The target is a polyketide cyclase/dehydrase/lipid transport protein from Lapillicoccus, possibly a single domain of it.

Target sequence: MRRTIEVAGPAPVGEVWERYAVVSAWRTWSPPIRHVDATAPRIAPGVTGLVRGPAGVLVTFRVDEVDEERRTWAWEVRSGPVAARLEHGVRVAEGDAGSVTTLTVDGPAAVALVYPEVARIALHRLVAA

Starting minibinder: EEEEEEEEEEELIERIARRLYDLFERVARLTKDDPALGGVFRFIRAWMSSWYEDLLLRRRRRR

A model of the two together, with the target as the first chain:
């Protein structure tokens, strides 16, 4: 199942992109992320790593695609029996009033139906001033 | 203005939690034999509990 959501906010696209691209910045807009170990400090094709969340949750990941000019990226994530492909982007909001970020979830129906709703919280903070 | 933004985020978190509660019940009924569902439950519970902890800490700091 494939689902896409969008969240708008006042932050400029360049700032939002850096919050996506710099791995150590992920926990600043997604506090449930406790720690991230990655093979590089910035996302790039082939980067892999491990996200440590609350309650012993572990998420492994592999970055598939990064387009710095279009401000899009895609990665595959896994936690136990659950796996999904996530696609992200950010663009200038109409009227130059900040940015709109997108998330597409491609995976099992339970993931694609539920995870986007949880993600709205983090995405709201991601595009915040 | 900072207080207004924090209140909007708190309302967002609470609204999403209620939506997940309702959505989760429906998804569990439709996919209860799916082996991925148990993993989704564990992930969502852990993640939302952490967001609620953050919310409670912010409320205490504003006293």
């Amino acid at each position: 199942m494939r689902r896409t959501i969008e969240v708008a906010g006042p932050a400029p696209v360049g700032e939002v992109w850096e919050r996506y691209a710099v791995v150590s910045a992920w926990r600043t807009w997604s506090p449930p992320i406790r720690h991230v170990d990655a093979t590089a400090p910035r996302i790039a094709p082939g980067v892999t790593g491990l996200v440590r969340g609350p309650a012993g949750v572990l998420v492994t990941f592999r970055v598939d695609e990064v387009d710095e000019e279009r401000r899009t990226w895609a990665w595959e994530v896994r936690s136990g029996p659950v796996a999904a492909r996530l696609e992200h982007g950010v663009r200038v909001a109409e009227g130059d009033a900040g940015s709109v970020t997108t998330l597409t979830v491609d995976g099992p129906a339970a993931v694609a139906l539920v995870y986007p709703e949880v993600a709205r919280i983090a995405l709201h903070r991601l595009v915040a001033a | 203005e900072e207080e207004e933004e924090e209140e909007e985020e708190e309302e967002l978190i609470e609204r999403i939690a209620r939506r997940l509660y309702d959505l989760f019940e429906r998804v569990a009924r439709l996919t209860k034999d799916d082996p991925a569902l148990g993993g989704v439950f564990r992930f969502i519970r852990a993640w939302m509990s952490s967001w609620y902890e953050d919310l409670l800490l912010r409320r205490r700091r504003r006293r």

The site centres on a target helix that presents nonpolar A110, V114, V118 and I121, bordered by charged E117 and R125. Nearby loops and strands add P31, P32, R34, P54, V57 and the stretch from S79 to V82. The binder lays two helices across this surface. All structures and binding outcomes here are inferred by computation, not measured.

## Variant 1: F43I/S50D/E53R

F43I/S50D/E53R, in binder helix 2, scores far below the starting design, which serves as the first template. Originally, F43 rests on target V57 and Y115, S50 hydrogen-bonds to target R34, and E53 only grazes that arginine. The variant cannot be placed reliably, and no single swap can be blamed.

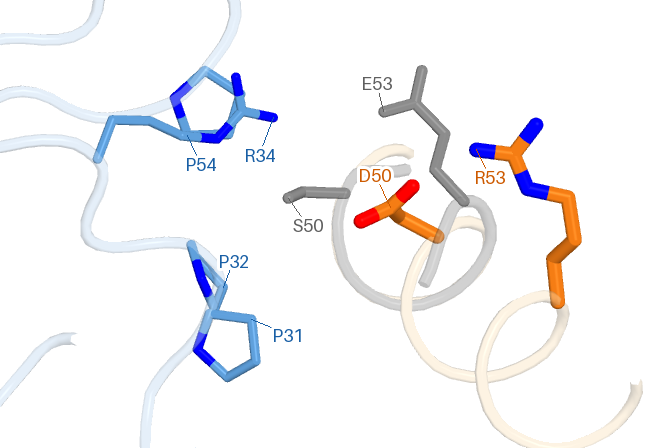
S50D and E53R near target P31, P32, R34 and P54, with old side chains gray, new ones orange and target residues blue. Only one of the repeated predictions is pictured each time, with dashes for its possible hydrogen bonds; the text follows the consensus of the predictions, so the two can differ.

## Variant 2: R58H

R58H, late in helix 2, scores far below the template. Binder R58 lies near target R125, so removing its charge might be expected to ease repulsion. Yet no dependable binding mode emerges, a result the contacts do not explain.

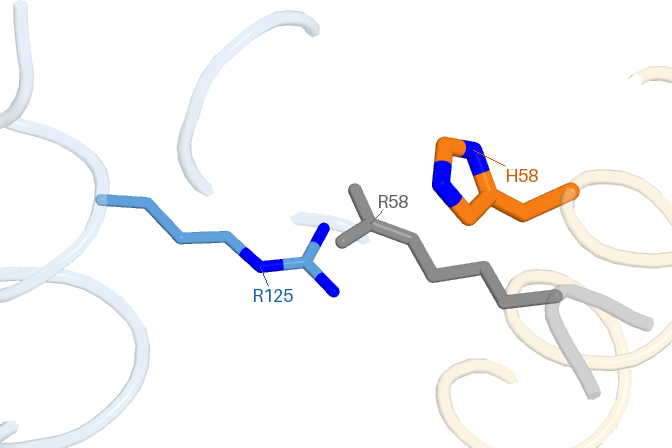
R58H beside target R125.

## Variant 3: A36Y/G39Y/R58E

With A36Y/G39Y/R58E in helix 2, the design scores far below the template. Binder A36 originally touches target V82 and P108, while G39 just brushes V82. The swaps add bulky rings there and reverse the charge near target R125, but the resulting complex is too uncertain to show what does the harm.

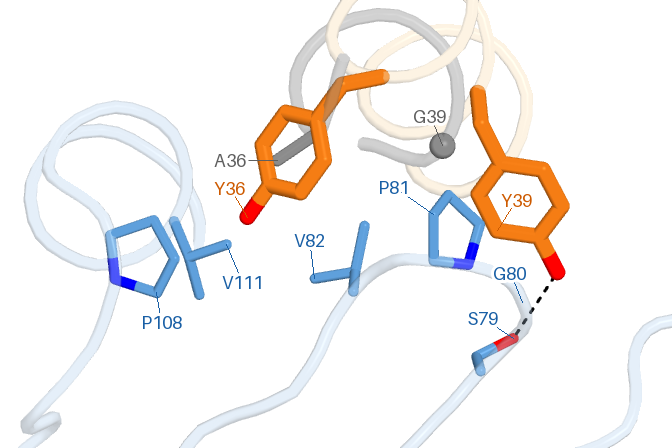
A36Y and G39Y near target S79 to V82, P108 and V111.

## Variant 4: L20V

L20V, in helix 1, scores above the template and is carried forward. The leucine contacts target V118, while the valine meets both E117 and V118. Binder F24 also gains target V114, although binder V40 and I44 lose target V111 and V118, respectively. The shorter side chain may let helix 1 settle more comfortably.

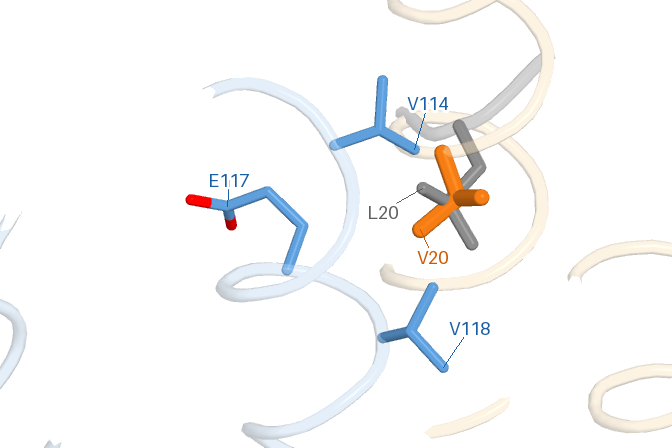
L20V against target V114, E117 and V118.

## Variant 5: I44E

The helix 2 swap I44E scores below the template. Glutamate keeps isoleucine's contact with target V114 and adds a hydrogen bond to the backbone of target Y115. That bond probably cannot repay the cost of putting a charge among nonpolar side chains.

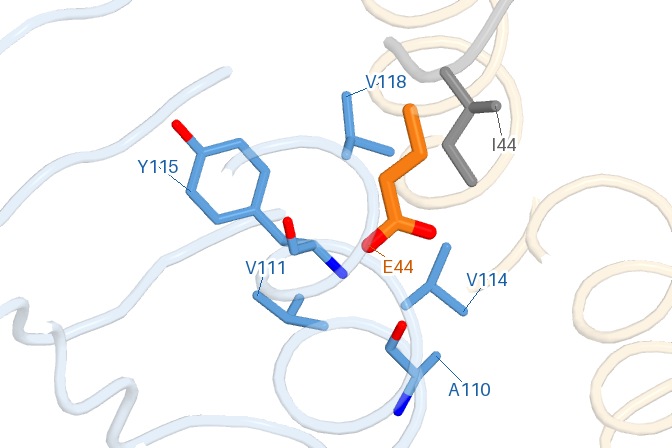
I44E among target A110, V111, V114, Y115 and V118.

## Variant 6: I16V/G39Y

I16V/G39Y scores above the template and replaces it. In helix 1, position 16 keeps target I121 and trades R120 for E117. In helix 2, where glycine hardly reached the target, Y39 lies along target S79, G80 and P81 and hydrogen-bonds to S79. Binder V20 shifts to target V114, and binder F43 exchanges target Y115 for V59. The new grip on the loop is a plausible cause, but neither swap is tested alone.

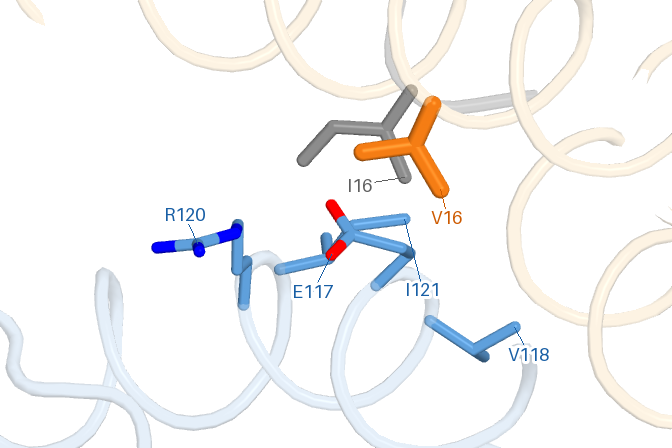
I16V beside target E117, V118, R120 and I121.

## Variant 7: I44Y

I44Y scores below the template. Binder I44 now touches target V114, Y115 and V118, whereas tyrosine retains only V118. A compact, branched hydrocarbon seems to fit this helix face better than a long aromatic group.

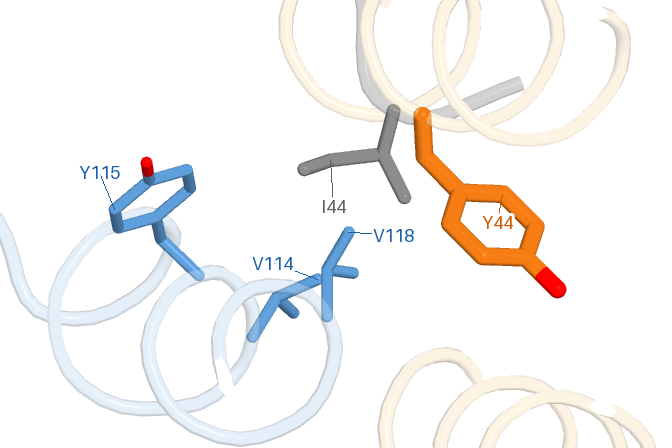
I44Y against target V114, Y115 and V118.

## Variant 8: W47F

With W47F in helix 2, the binder scores below the template. Tryptophan spans target P32, G53, P54, V57 and V118, while phenylalanine holds only the prolines. The smaller ring apparently fails to bridge from the target's loops to its helix.

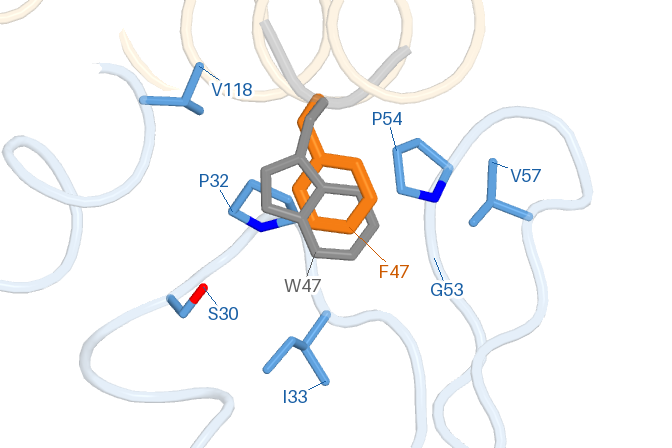
W47F among target P32, G53, P54, V57 and V118.

## Variant 9: F24Y/I44L/E53I

The combination F24Y/I44L/E53I scores below the template. Binder position 24 loses target V114, position 44 keeps V114 but gives up Y115 and V118, and position 53 forfeits the template's salt bridge to target R34. The hydrogen bond from binder S50 to R34 also disappears. Any of these losses could contribute.

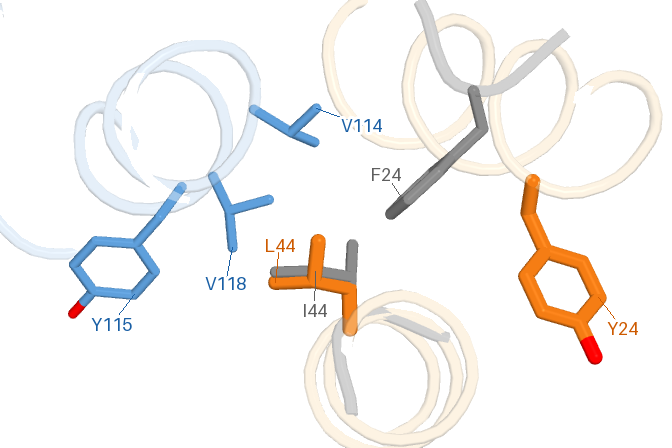
I44L and F24Y near target V114, Y115 and V118.

## Variant 10: E9R/V40N/M48Q

E9R/V40N/M48Q scores far below the template. Beforehand, binder E9 pairs with target R125, V40 touches target A110, and M48 covers target V118 and I121. The variant has no trustworthy docked structure, but reversing a paired charge while making nonpolar positions polar could disrupt both binder helices' contacts.

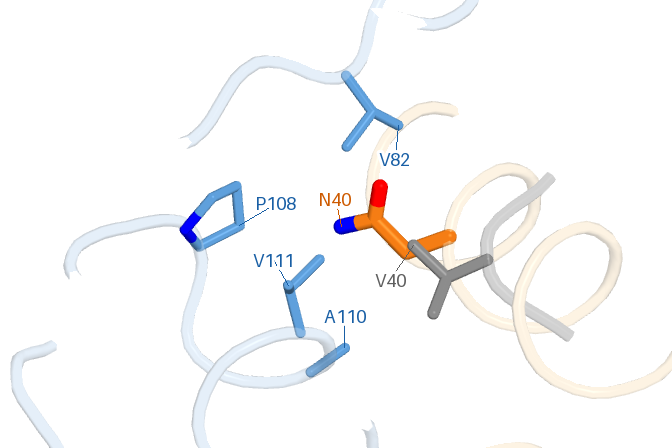
V40N near target V82, P108, A110 and V111.

## Variant 11: W51R

On its own, W51R in helix 2 scores far below the template. The tryptophan sits between target S30, P31 and P32 on one side and I121, A122 and R125 on the other. With arginine, the binder's placement becomes uncertain, perhaps because a positive charge suits neither the nonpolar surroundings nor nearby R125.

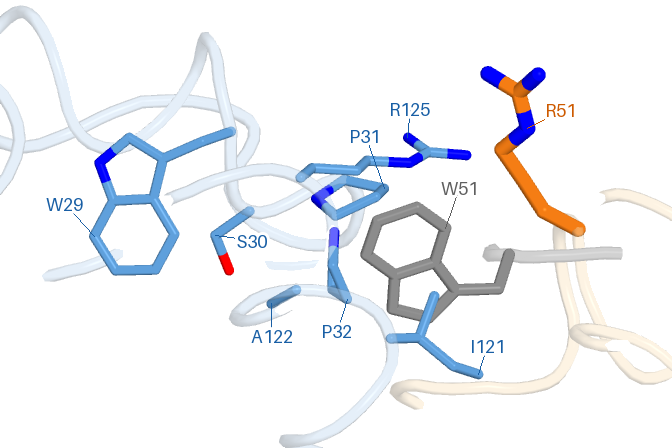
W51R among target P31, P32, I121, A122 and R125.

## Variant 12: M48Q

M48Q alone scores below the template. Methionine in helix 2 lies against target V118 and I121, but the similarly sized glutamine makes no lasting contact, and binder W47 loses target G53. This suggests that nonpolar character matters here.

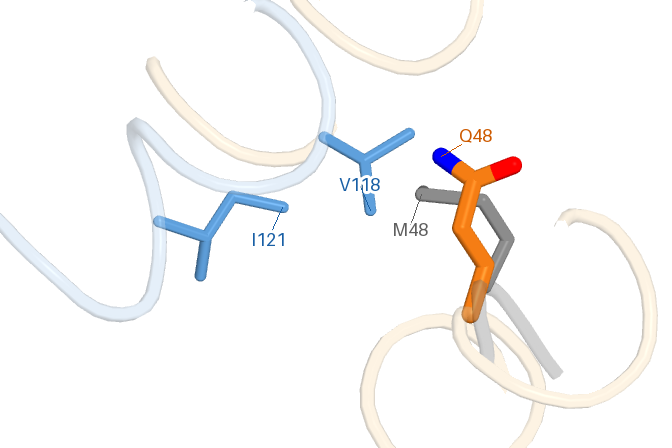
M48Q beside target V118 and I121.

## Variant 13: E9Q/W47M/W51Q

Together, E9Q/W47M/W51Q score far below the template. Binder Q9 loses the salt bridge to target R125. M47 keeps target P32 and V118 and adds Y115 but leaves G53, P54 and V57, while Q51 retains only target P31, P32 and I121. Binder E53 also loses its salt bridge to target R34, so several causes are possible.

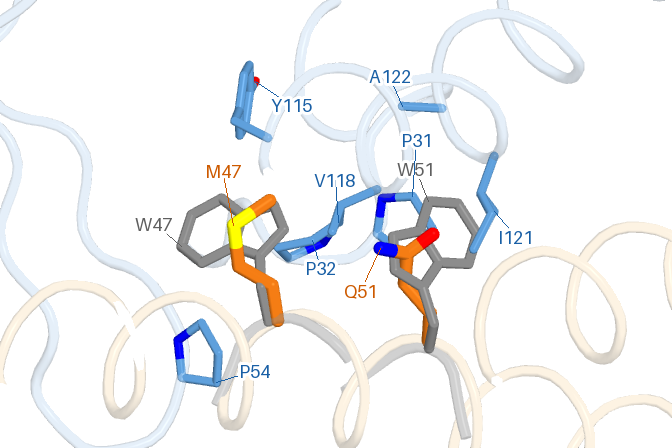
W51Q and W47M near target P31, P32, P54, Y115, V118 and I121.

## Variant 14: W51H

W51H scores above the template and is kept. Histidine holds target P32, I121 and A122 while releasing S30, P31 and R125. Binder A36 gains target P81, and binder E9 loses its salt bridge to R125. A small, mostly neutral ring may fit this niche better than bulky tryptophan or charged arginine, though the contacts alone do not explain the gain.

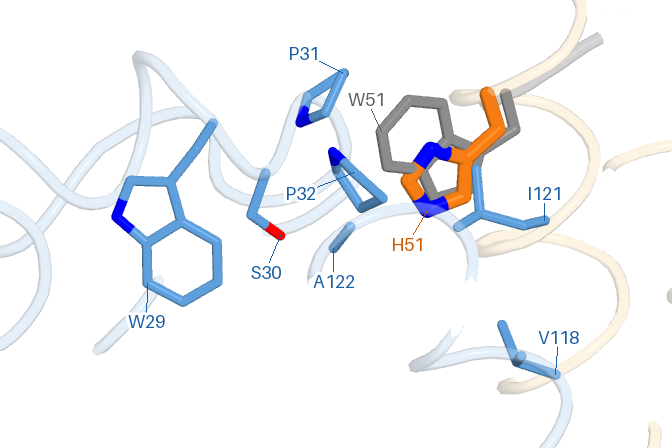
W51H among target P31, P32, I121 and A122.

## Variant 15: W47M

W47M scores about level with the template, which keeps its tryptophan. Methionine gives up target G53, P54 and V57, retains P32 and V118, and adds Y115. Unlike phenylalanine in the earlier template, it still links the target's loop and helix, which may be why it is tolerated.

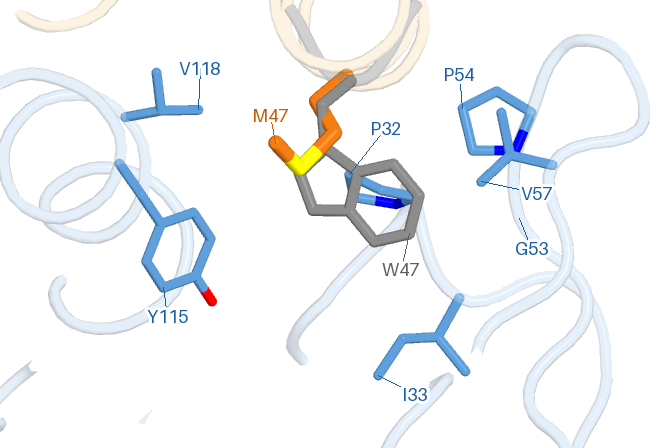
W47M among target P32, G53, P54, V57, Y115 and V118.

## Variant 16: E8R/V27L/S50A

E8R/V27L/S50A scores above the template, and all three swaps are adopted. In helix 1, position 8 has no stable target contact before or after, and L27 keeps target A110 but leaves L113. In helix 2, A50 stays against target P32 and P54 without serine's hydrogen bond to R34. Binder E5 gains a hydrogen bond to target H124. Alanine may suit the nonpolar prolines, but the credit cannot be divided.

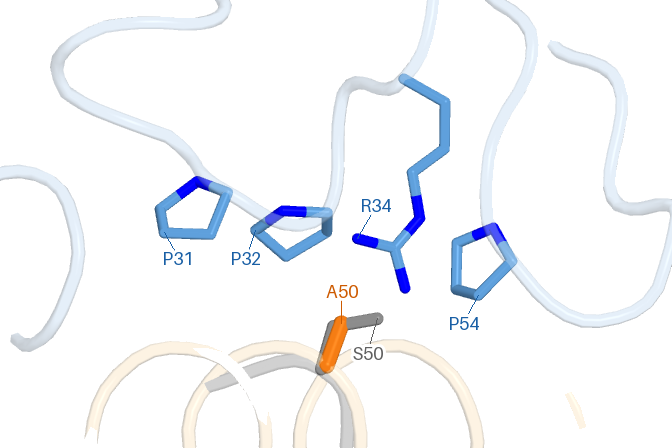
S50A beside target P31, P32, R34 and P54.

## What this target wants from a binder

The best design is variant 16, which carries E8R/I16V/L20V/V27L/G39Y/S50A/W51H. It scores far above the start, and its interface is predicted with confidence.

Final sequence: EEEEEEEREEELIERVARRVYDLFERLARLTKDDPALGYVFRFIRAWMSAHYEDLLLRRRRRR

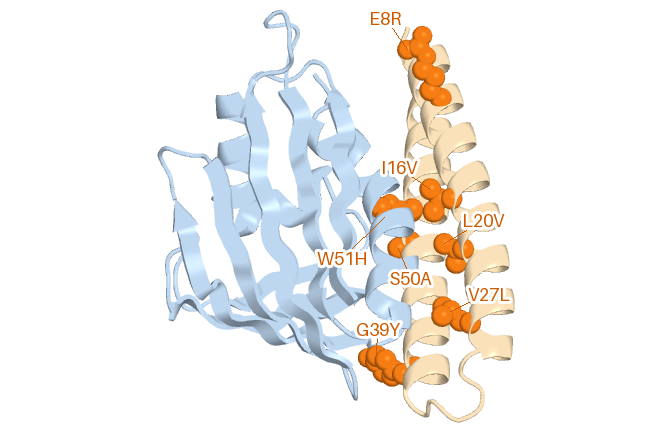
The final complex, with the target pale blue, the binder pale orange and side chains that differ from the start as orange spheres.

The predictions favor nonpolar cover for the target helix from A110 to I121. Binder helix 1 supplies L12, I13, V16, V20, L23, F24 and L27, with valine preferred over leucine at 20. Helix 2 supplies V40, I44 and M48, while its F43 reaches target V57 and V59. Glutamate or tyrosine at binder position 44 and glutamine at 48 are disfavored.

Toward the target loops, the predictions favor a side chain at binder position 47 that reaches both target P32 and V118, as tryptophan and methionine do and phenylalanine does not. At 51 they prefer histidine to tryptophan and strongly disfavor arginine. Binder Y39 and A50 also fit against loops, although each arrives alongside other swaps.

At the rim, the final model pairs binder E53 with target R34 and binder D54 with target R125. Polar contacts alone are a poor guide, however: I44E adds a hydrogen bond yet scores below its template. The predictions also favor keeping binder R58 despite its closeness to target R125, since both variants that replace it score far below the template.